# Mutating a minibinder against 3-deoxy-manno-octulosonate cytidylyltransferase

A single histidine sits in this binding site, near the end of a helix and beside an exposed strand. The target is a stretch of bacterial 3-deoxy-manno-octulosonate cytidylyltransferase, and the binder is a 70-residue miniprotein. Every structure here, and every gain, loss or tie in binding, is computed rather than measured.

Target sequence: MKIIGLIPVRLSSKRLKHKALLKIKNLPMIVHTYRRAKMSRLLDDVIVCIESKKIEKELKKFNVKYIFTSKKHINGTERIAEAAKKIKADIFIDIQGDEPLIDPKNIDSLIKFHKKK

Starting binder: MRLRNRLSNGEDVDFEISDVPAEDSPDPDAGFVAVEATFPSGQRIAIMNPLTERAEVIAFYERQARKANQ

Here is the predicted structure of the unmutated complex.
Amino acid sequence: MKIIGLIPVRLSSKRLKHKALLKIKNLPMIVHTYRRAKMSRLLDDVIVCIESKKIEKELKKFNVKYIFTSKKHINGTERIAEAAKKIKADIFIDIQGDEPLIDPKNIDSLIKFHKKK
Amino acid sequence: MRLRNRLSNGEDVDFEISDVPAEDSPDPDAGFVAVEATFPSGQRIAIMNPLTERAEVIAFYERQARKANQ
């Protein structure tokens, strides 16, 4: 069973999209979120879903894995569904890009809850 | 709670909304709300939502399911 964390750059508002590039302690917020998600013991990998080359430039600088997804998606679920077609995995975990303090233990709890079904 | 929505591409997706407790906290409010989508391919997507947004999350997905079934 392969379990991938996906971190979409949110498009629910243009201001929130740019929020993911705001810096906290000299690192973009999305990089903090990515690195905390990578601390999960149960995820096999973490990949950021992006729609612009401006974001790509920052992610390359910090060695963050990413894929491009369409700008046309209305919500994060459709963006994650698109990414799931490009990545071979059994379970995808949607991780908010503006949660730099996300607790990797909650990610693991969700995975355990999901597996018992 | 289980719901079914039809996406714009015609796929029927099953959604399940569940409360997930925090493992390491005695605080009953330390958990989160999971929205779990199952696609016809068998792929599954789980979304974490704050427990404080539970009512809004449920209302959103119920509204989408009613529109898809009209």

In the starting model, the binder's fourth strand pairs with the target's strand through backbone hydrogen bonds to Asp90, Phe92 and Asp94. Binder side chains reach the target helices on either side, one bearing Ala81 and Ala84, the other Leu110, Phe113 and His114. Each variant is compared with the parent sequence, meaning the best design so far.

## 1. F39L

Carrying F39L, the binder is predicted to bind better than the starting sequence. Leu39, on its third strand, rests against target Ala81 as phenylalanine did. Binder Glu11 gains a salt bridge to target Lys85, while Glu16 and Glu36 lose some packing at the histidine's end of the site. A smaller hydrophobic side chain may fit this helix more comfortably. F39L enters the parent sequence.

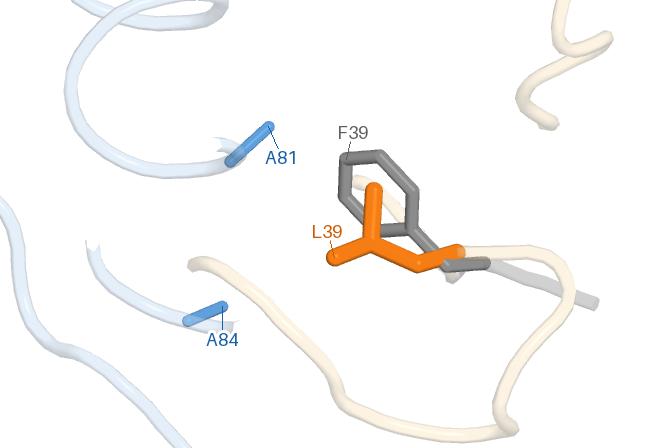
F39L near target Ala81 and Ala84, with the old side chain gray, the new one orange and target residues blue. Only one of the repeated predictions is pictured each time, with dashes for its possible hydrogen bonds; a bond that most other predictions lack is treated as absent in the text.

## 2. F15Y, E23Q, L39Y

Together, F15Y, E23Q and L39Y reduce predicted binding. The binder's tyrosines keep the contacts with target Thr77 and Ala81, but Gln23 exchanges a salt bridge to target Lys112 for contact with Ser109. Binder Gln43 loses contacts with target Ala84 and Ala89. Renewed bulk at position 39 could be responsible, though no mutation is isolated. The parent stays.

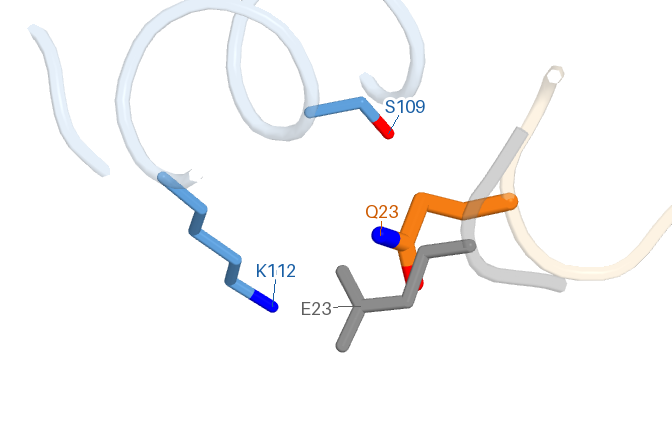
E23Q with target Ser109 and Lys112.

## 3. E11D

Taken alone, E11D is expected to bind about as tightly as the parent. The shorter acid on the binder's second strand gives up the salt bridge to target Lys85 and finds no stable partner. That bridge apparently contributes little, as is common for exposed charge pairs. Glu11 remains.

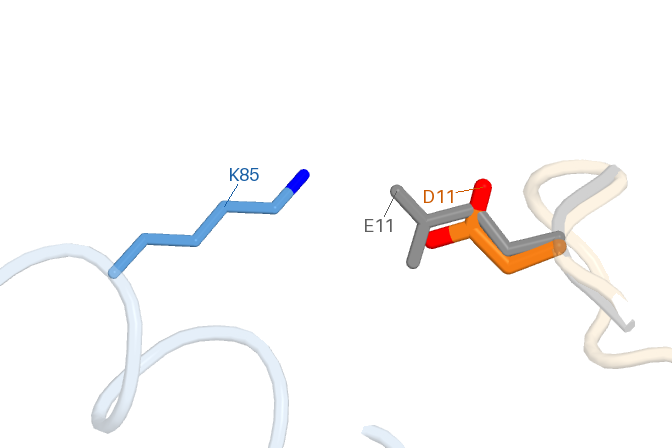
E11D with target Lys85.

## 4. I47Y

Here I47Y keeps modelled binding steady. On the binder's pairing strand, tyrosine preserves the contact with target Asp94 and adds a hydrogen bond to Thr77, while binder Ile45 slips off target Ala81. The ring fits, but these changes may offset each other. It is not retained.

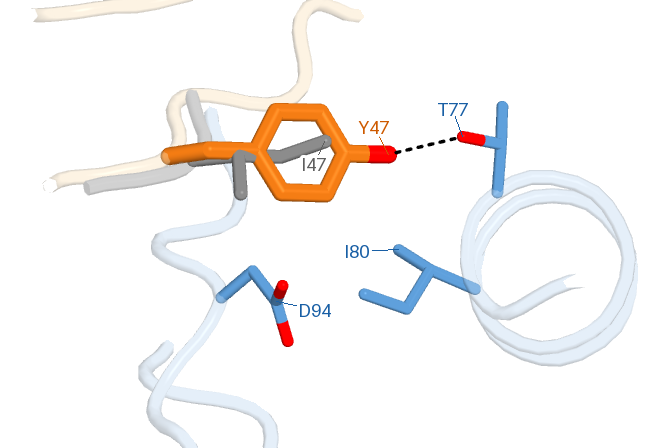
I47Y with target Thr77, Ile80 and Asp94.

## 5. E23T

The computed call for E23T is that binding is flat. This binder loop residue trades its salt bridge to target Lys112 for a hydrogen bond to Ser109, and binder Glu11 loses its bridge too. Position 23 seems not to need a negative charge. The parent is unchanged.

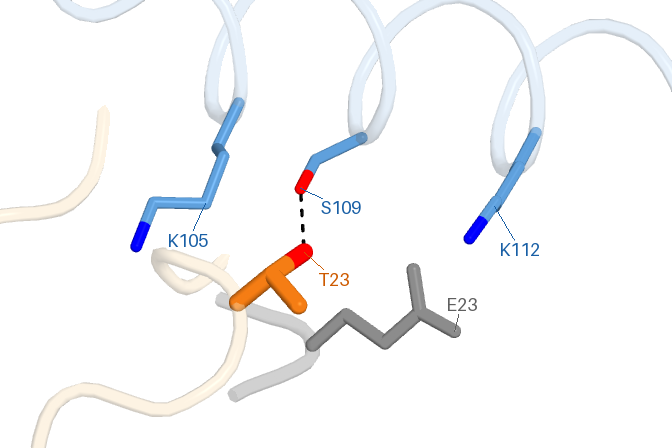
E23T with target Lys105, Ser109 and Lys112.

## 6. P26A, A34M, R44A

In a word, the prediction for P26A, A34M and R44A is better. On the binder's third strand, Ala34 only grazes target Leu110, whereas Met34 lies across Leu110, Phe113 and His114. Ala44 preserves arginine's backbone bonds to target Asp90 and Phe92, and loop position 26 has no lasting contact either way. Flexible methionine covering a hydrophobic patch is a plausible cause, but is not tested separately. All three carry forward.

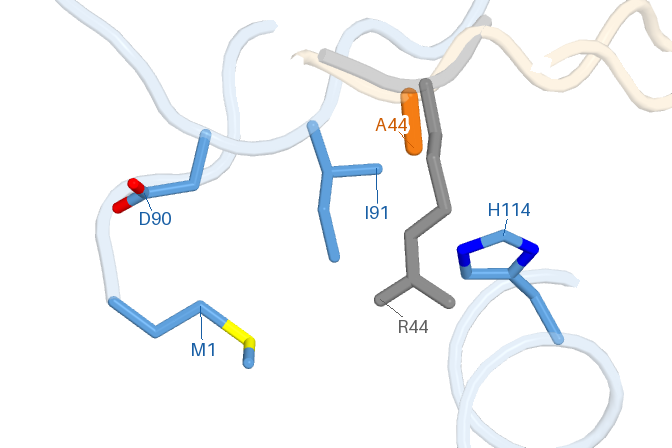
R44A with target Met1, Asp90, Ile91 and His114.

## 7. P50R

With P50R, the binder is predicted to bind like the parent sequence. The loop proline only brushes the target, while arginine hydrogen-bonds to target Gln96 and forms salt bridges with Asp98 and Glu99. The cost of desolvating and ordering a long charged side chain may cancel these gains. Pro50 stays.

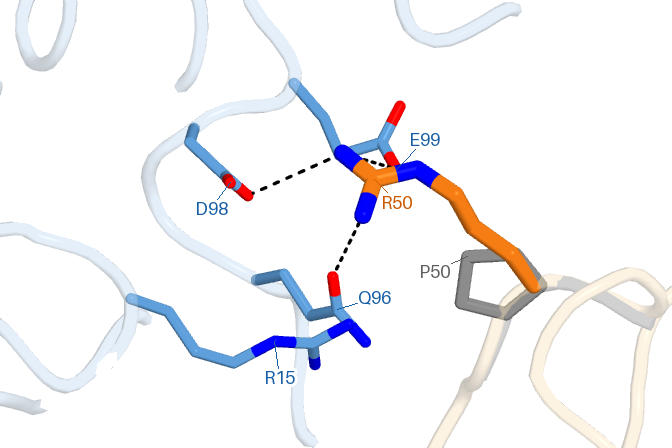
P50R with target Arg15, Gln96, Asp98 and Glu99.

## 8. A46L, I47K

The computed effect of A46L with I47K is to improve binding. Binder Leu46 keeps the backbone bonds to target Phe92 and Asp94 and adds side-chain packing against Ile91, Ile93, Leu110 and His114. Lys47 lies against target Asp94, as isoleucine did. Leucine probably fills hydrophobic space between the target's strand and helix, although lysine's share is unresolved. Both join the parent sequence.

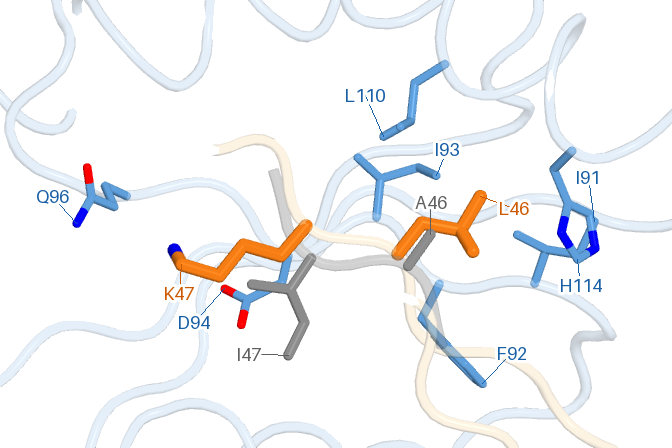
A46L and I47K with target Ile91, Phe92, Ile93, Asp94, Gln96, Leu110 and His114.

## 9. F60Y

On its own, F60Y is expected to match the parent in binding. Phe60, in the binder's helix, has no persistent target contact, and tyrosine only just reaches target Asn75. The added hydroxyl seems too peripheral to matter and is not kept.

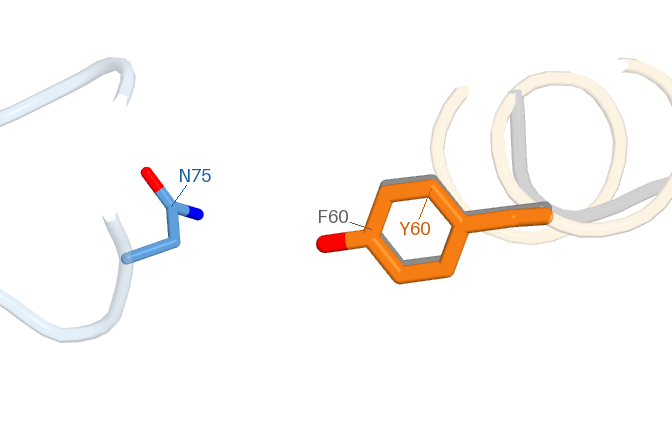
F60Y with target Asn75.

## 10. F15T, E16T

Here F15T and E16T lower predicted binding sharply. In the parent's second strand, Phe15 rests on target Thr77 and Glu16 pairs with Lys117. The variant yields no reliable bound structure, so its contacts cannot be read. Losing the ring might undermine the binder's own packing as well as the interface, but the lost charge could also count. The parent stands.

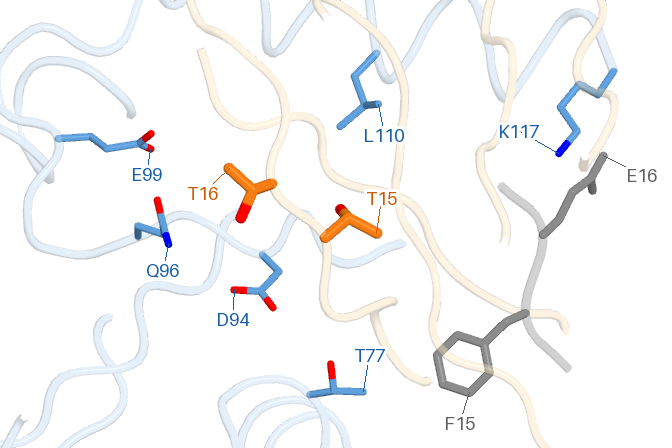
F15T and E16T laid onto the parent's pose, with target Thr77, Asp94, Gln96, Glu99, Leu110 and Lys117.

## 11. L7Y, K47E

For L7Y with K47E, modelled binding comes out level. On the binder's first strand, Tyr7 extends leucine's contact with target Glu78 to Thr77 and Ala81, hydrogen-bonding to Thr77. Glu47 puts a like charge beside target Asp94, and binder Phe15 and Met48 lose packing. Gains and penalties may balance, or position 47 may simply be tolerant. Neither mutation is adopted.

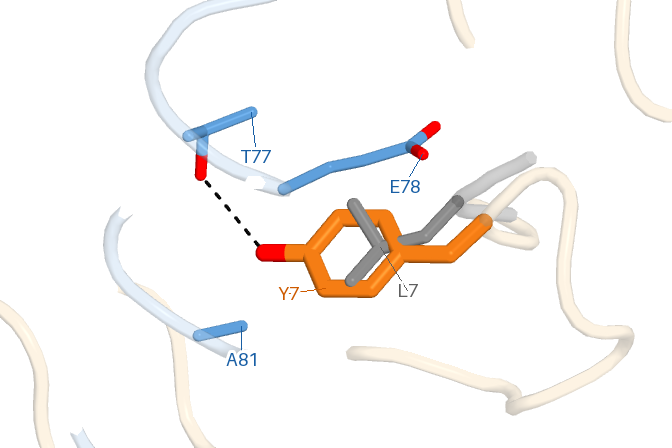
L7Y with target Thr77, Glu78 and Ala81.

## 12. S8I, V20F

The one-word forecast for S8I and V20F is neutral. In a binder loop, Ile8 replaces serine's hydrogen bonds to target Glu78 with packing on Ile74 and Glu78. Binder Phe20 spreads beyond target Phe113 to Ser109 and Leu110, but binder Phe32 loses Leu110. The extra bulk seems to redistribute contacts without net benefit. The parent stays.

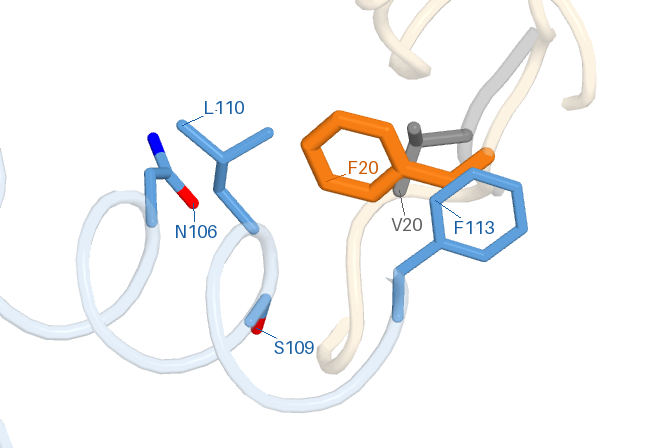
V20F with target Asn106, Ser109, Leu110 and Phe113.

## 13. E16F, D19E, L46E

Carrying E16F, D19E and L46E, the binder is predicted to bind worse than the parent. Binder Phe16 forfeits the salt bridge to target Lys117, and position 19 still just skims Phe113. Glu46 keeps the strand pairing and hydrogen-bonds to target His114, but loses Ile93 and Leu110. A carboxylate in this hydrophobic space is a likely liability, though the lost bridge may contribute. None is kept.

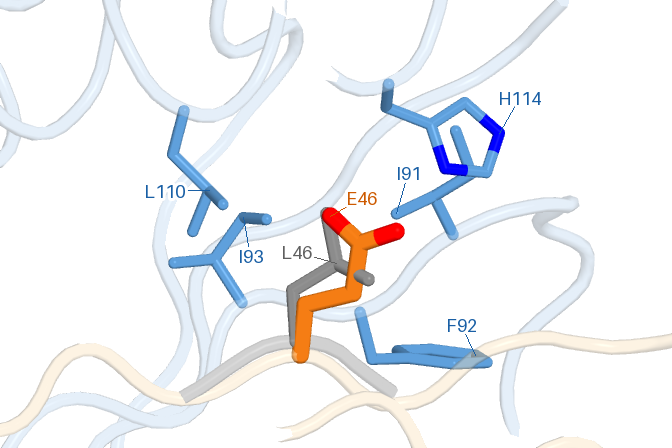
L46E with target Ile91, Phe92, Ile93, Leu110 and His114.

## 14. E23R, E36R, Q43E

E23R, E36R and Q43E do essentially nothing to computed binding. Binder Arg23 leaves target Lys112 for a salt bridge with Asp103 and a hydrogen bond to Asn106. Arg36 loses the bridge to target Lys117 but hydrogen-bonds to His114. Glu43 still touches target Phe92 but, lacking glutamine's amide donor, drops the bonds to the Ala84 and Ala89 backbone. These polar contacts appear exchangeable as a set. The parent is unchanged.

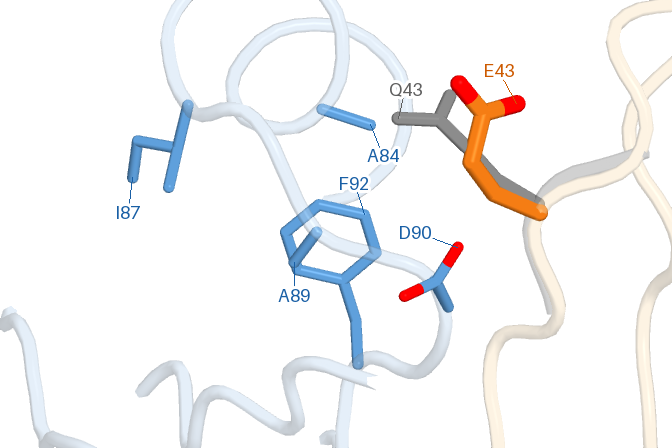
Q43E with target Ala84, Ile87, Ala89, Asp90 and Phe92.

## 15. N5G, F15Y, P40A

Taken together, N5G, F15Y and P40A are expected to bind the target more tightly than the parent. Binder positions 5 and 40 make no sustained target contact before or after, and Tyr15 touches target Thr77 more lightly than phenylalanine does. The contacts do not explain the gain. F15Y also appears in the weaker variant 2, so it cannot be credited alone. All three enter the parent sequence.

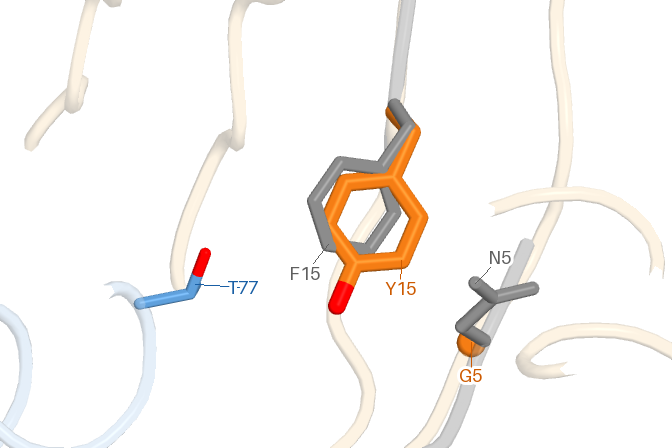
F15Y and N5G with target Thr77.

## 16. P21K, E23I, Q43W

Here P21K, E23I and Q43W cut predicted binding severely, leaving no dependable model of the complex. In the parent, Pro21 rests on target Phe113, Glu23 pairs with Lys112, and Gln43 bonds to the backbone of Ala84 and Ala89. Earlier variants tolerate losing those polar contacts, so tryptophan's bulk or the loss of proline is more suspect, without either being isolated. The parent stands.

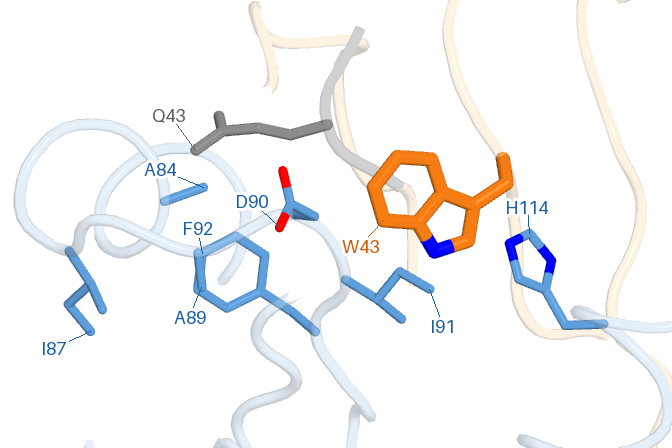
Q43W laid onto the parent's pose, with target Ala84, Ile87, Ala89, Asp90, Ile91, Phe92 and His114.

## 17. L51E

The computed call for L51E is that binding is far down. Leu51 sits in a binder loop with no regular target contact, yet the variant has no convincing bound arrangement. Interface contacts offer no explanation. Leucine may support the binder's own fold in a way a charged residue cannot. Leu51 remains.

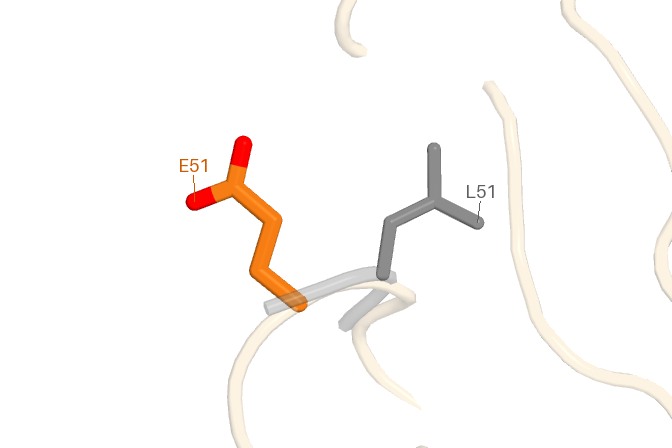
L51E laid onto the parent's pose, with no target residue near enough to draw.

## 18. N9G, F32M, A44I

Summed up in a word, N9G, F32M and A44I are neutral in the prediction. Binder Gly9 drops a faint contact with target Lys85, and Met32 keeps Leu110 while swapping Ser109 for Asn106. Ile44 preserves the backbone pairing and adds packing on target His114, but binder Leu46 loses Leu110. Again, contacts seem merely rearranged, and the parent stays.

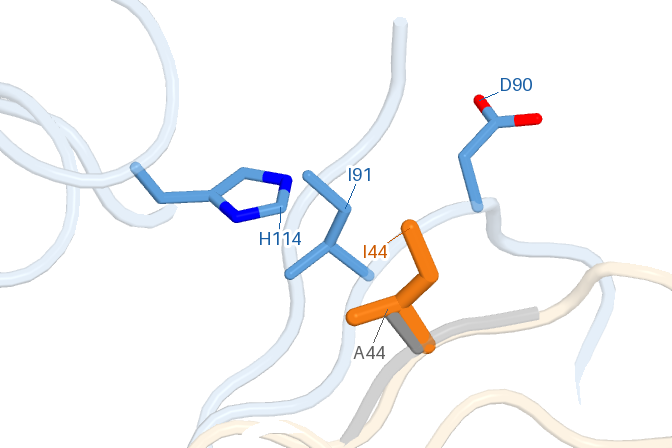
A44I with target Asp90, Ile91 and His114.

## The resulting design

Variant 15 is the best overall, combining N5G, F15Y, P26A, A34M, F39L, P40A, R44A, A46L and I47K. It is predicted to bind far better than the start, with a confidently modelled interface.

Final binder: MRLRGRLSNGEDVDYEISDVPAEDSADPDAGFVMVEATLASGQAILKMNPLTERAEVIAFYERQARKANQ

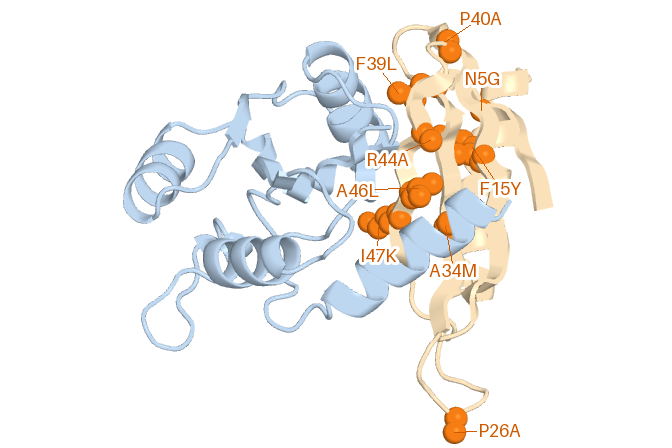
The final complex, with the target pale blue, the binder pale orange and side chains that differ from the start as orange spheres.

## What the target wants

The predictions favor a binder strand paired with target Asp90, Phe92 and Asp94 through the backbone of positions 44 and 46, with hydrophobic side chains on both sides. Leu46 reaches target Ile91, Ile93, Leu110 and His114, while Val20, Pro21, Phe32, Met34 and Met48 cover the helix bearing Leu110 and Phe113. Opposite them, binder Ile45 and Leu39 meet the helix at target Ala81, where leucine is preferred to phenylalanine at position 39. Support for Met34 and Leu46 comes from combined mutations.

Binder positions 44 and 47 accept varied side chains, and individual salt bridges from positions 11, 23 and 50 make little predicted difference. The models argue for keeping Leu51 uncharged, even though it lies off the interface. More tentatively, they favor keeping an aromatic ring at 15, an acid at 16 and proline at 21, and avoiding an acid at 46 or a bulky ring at 43.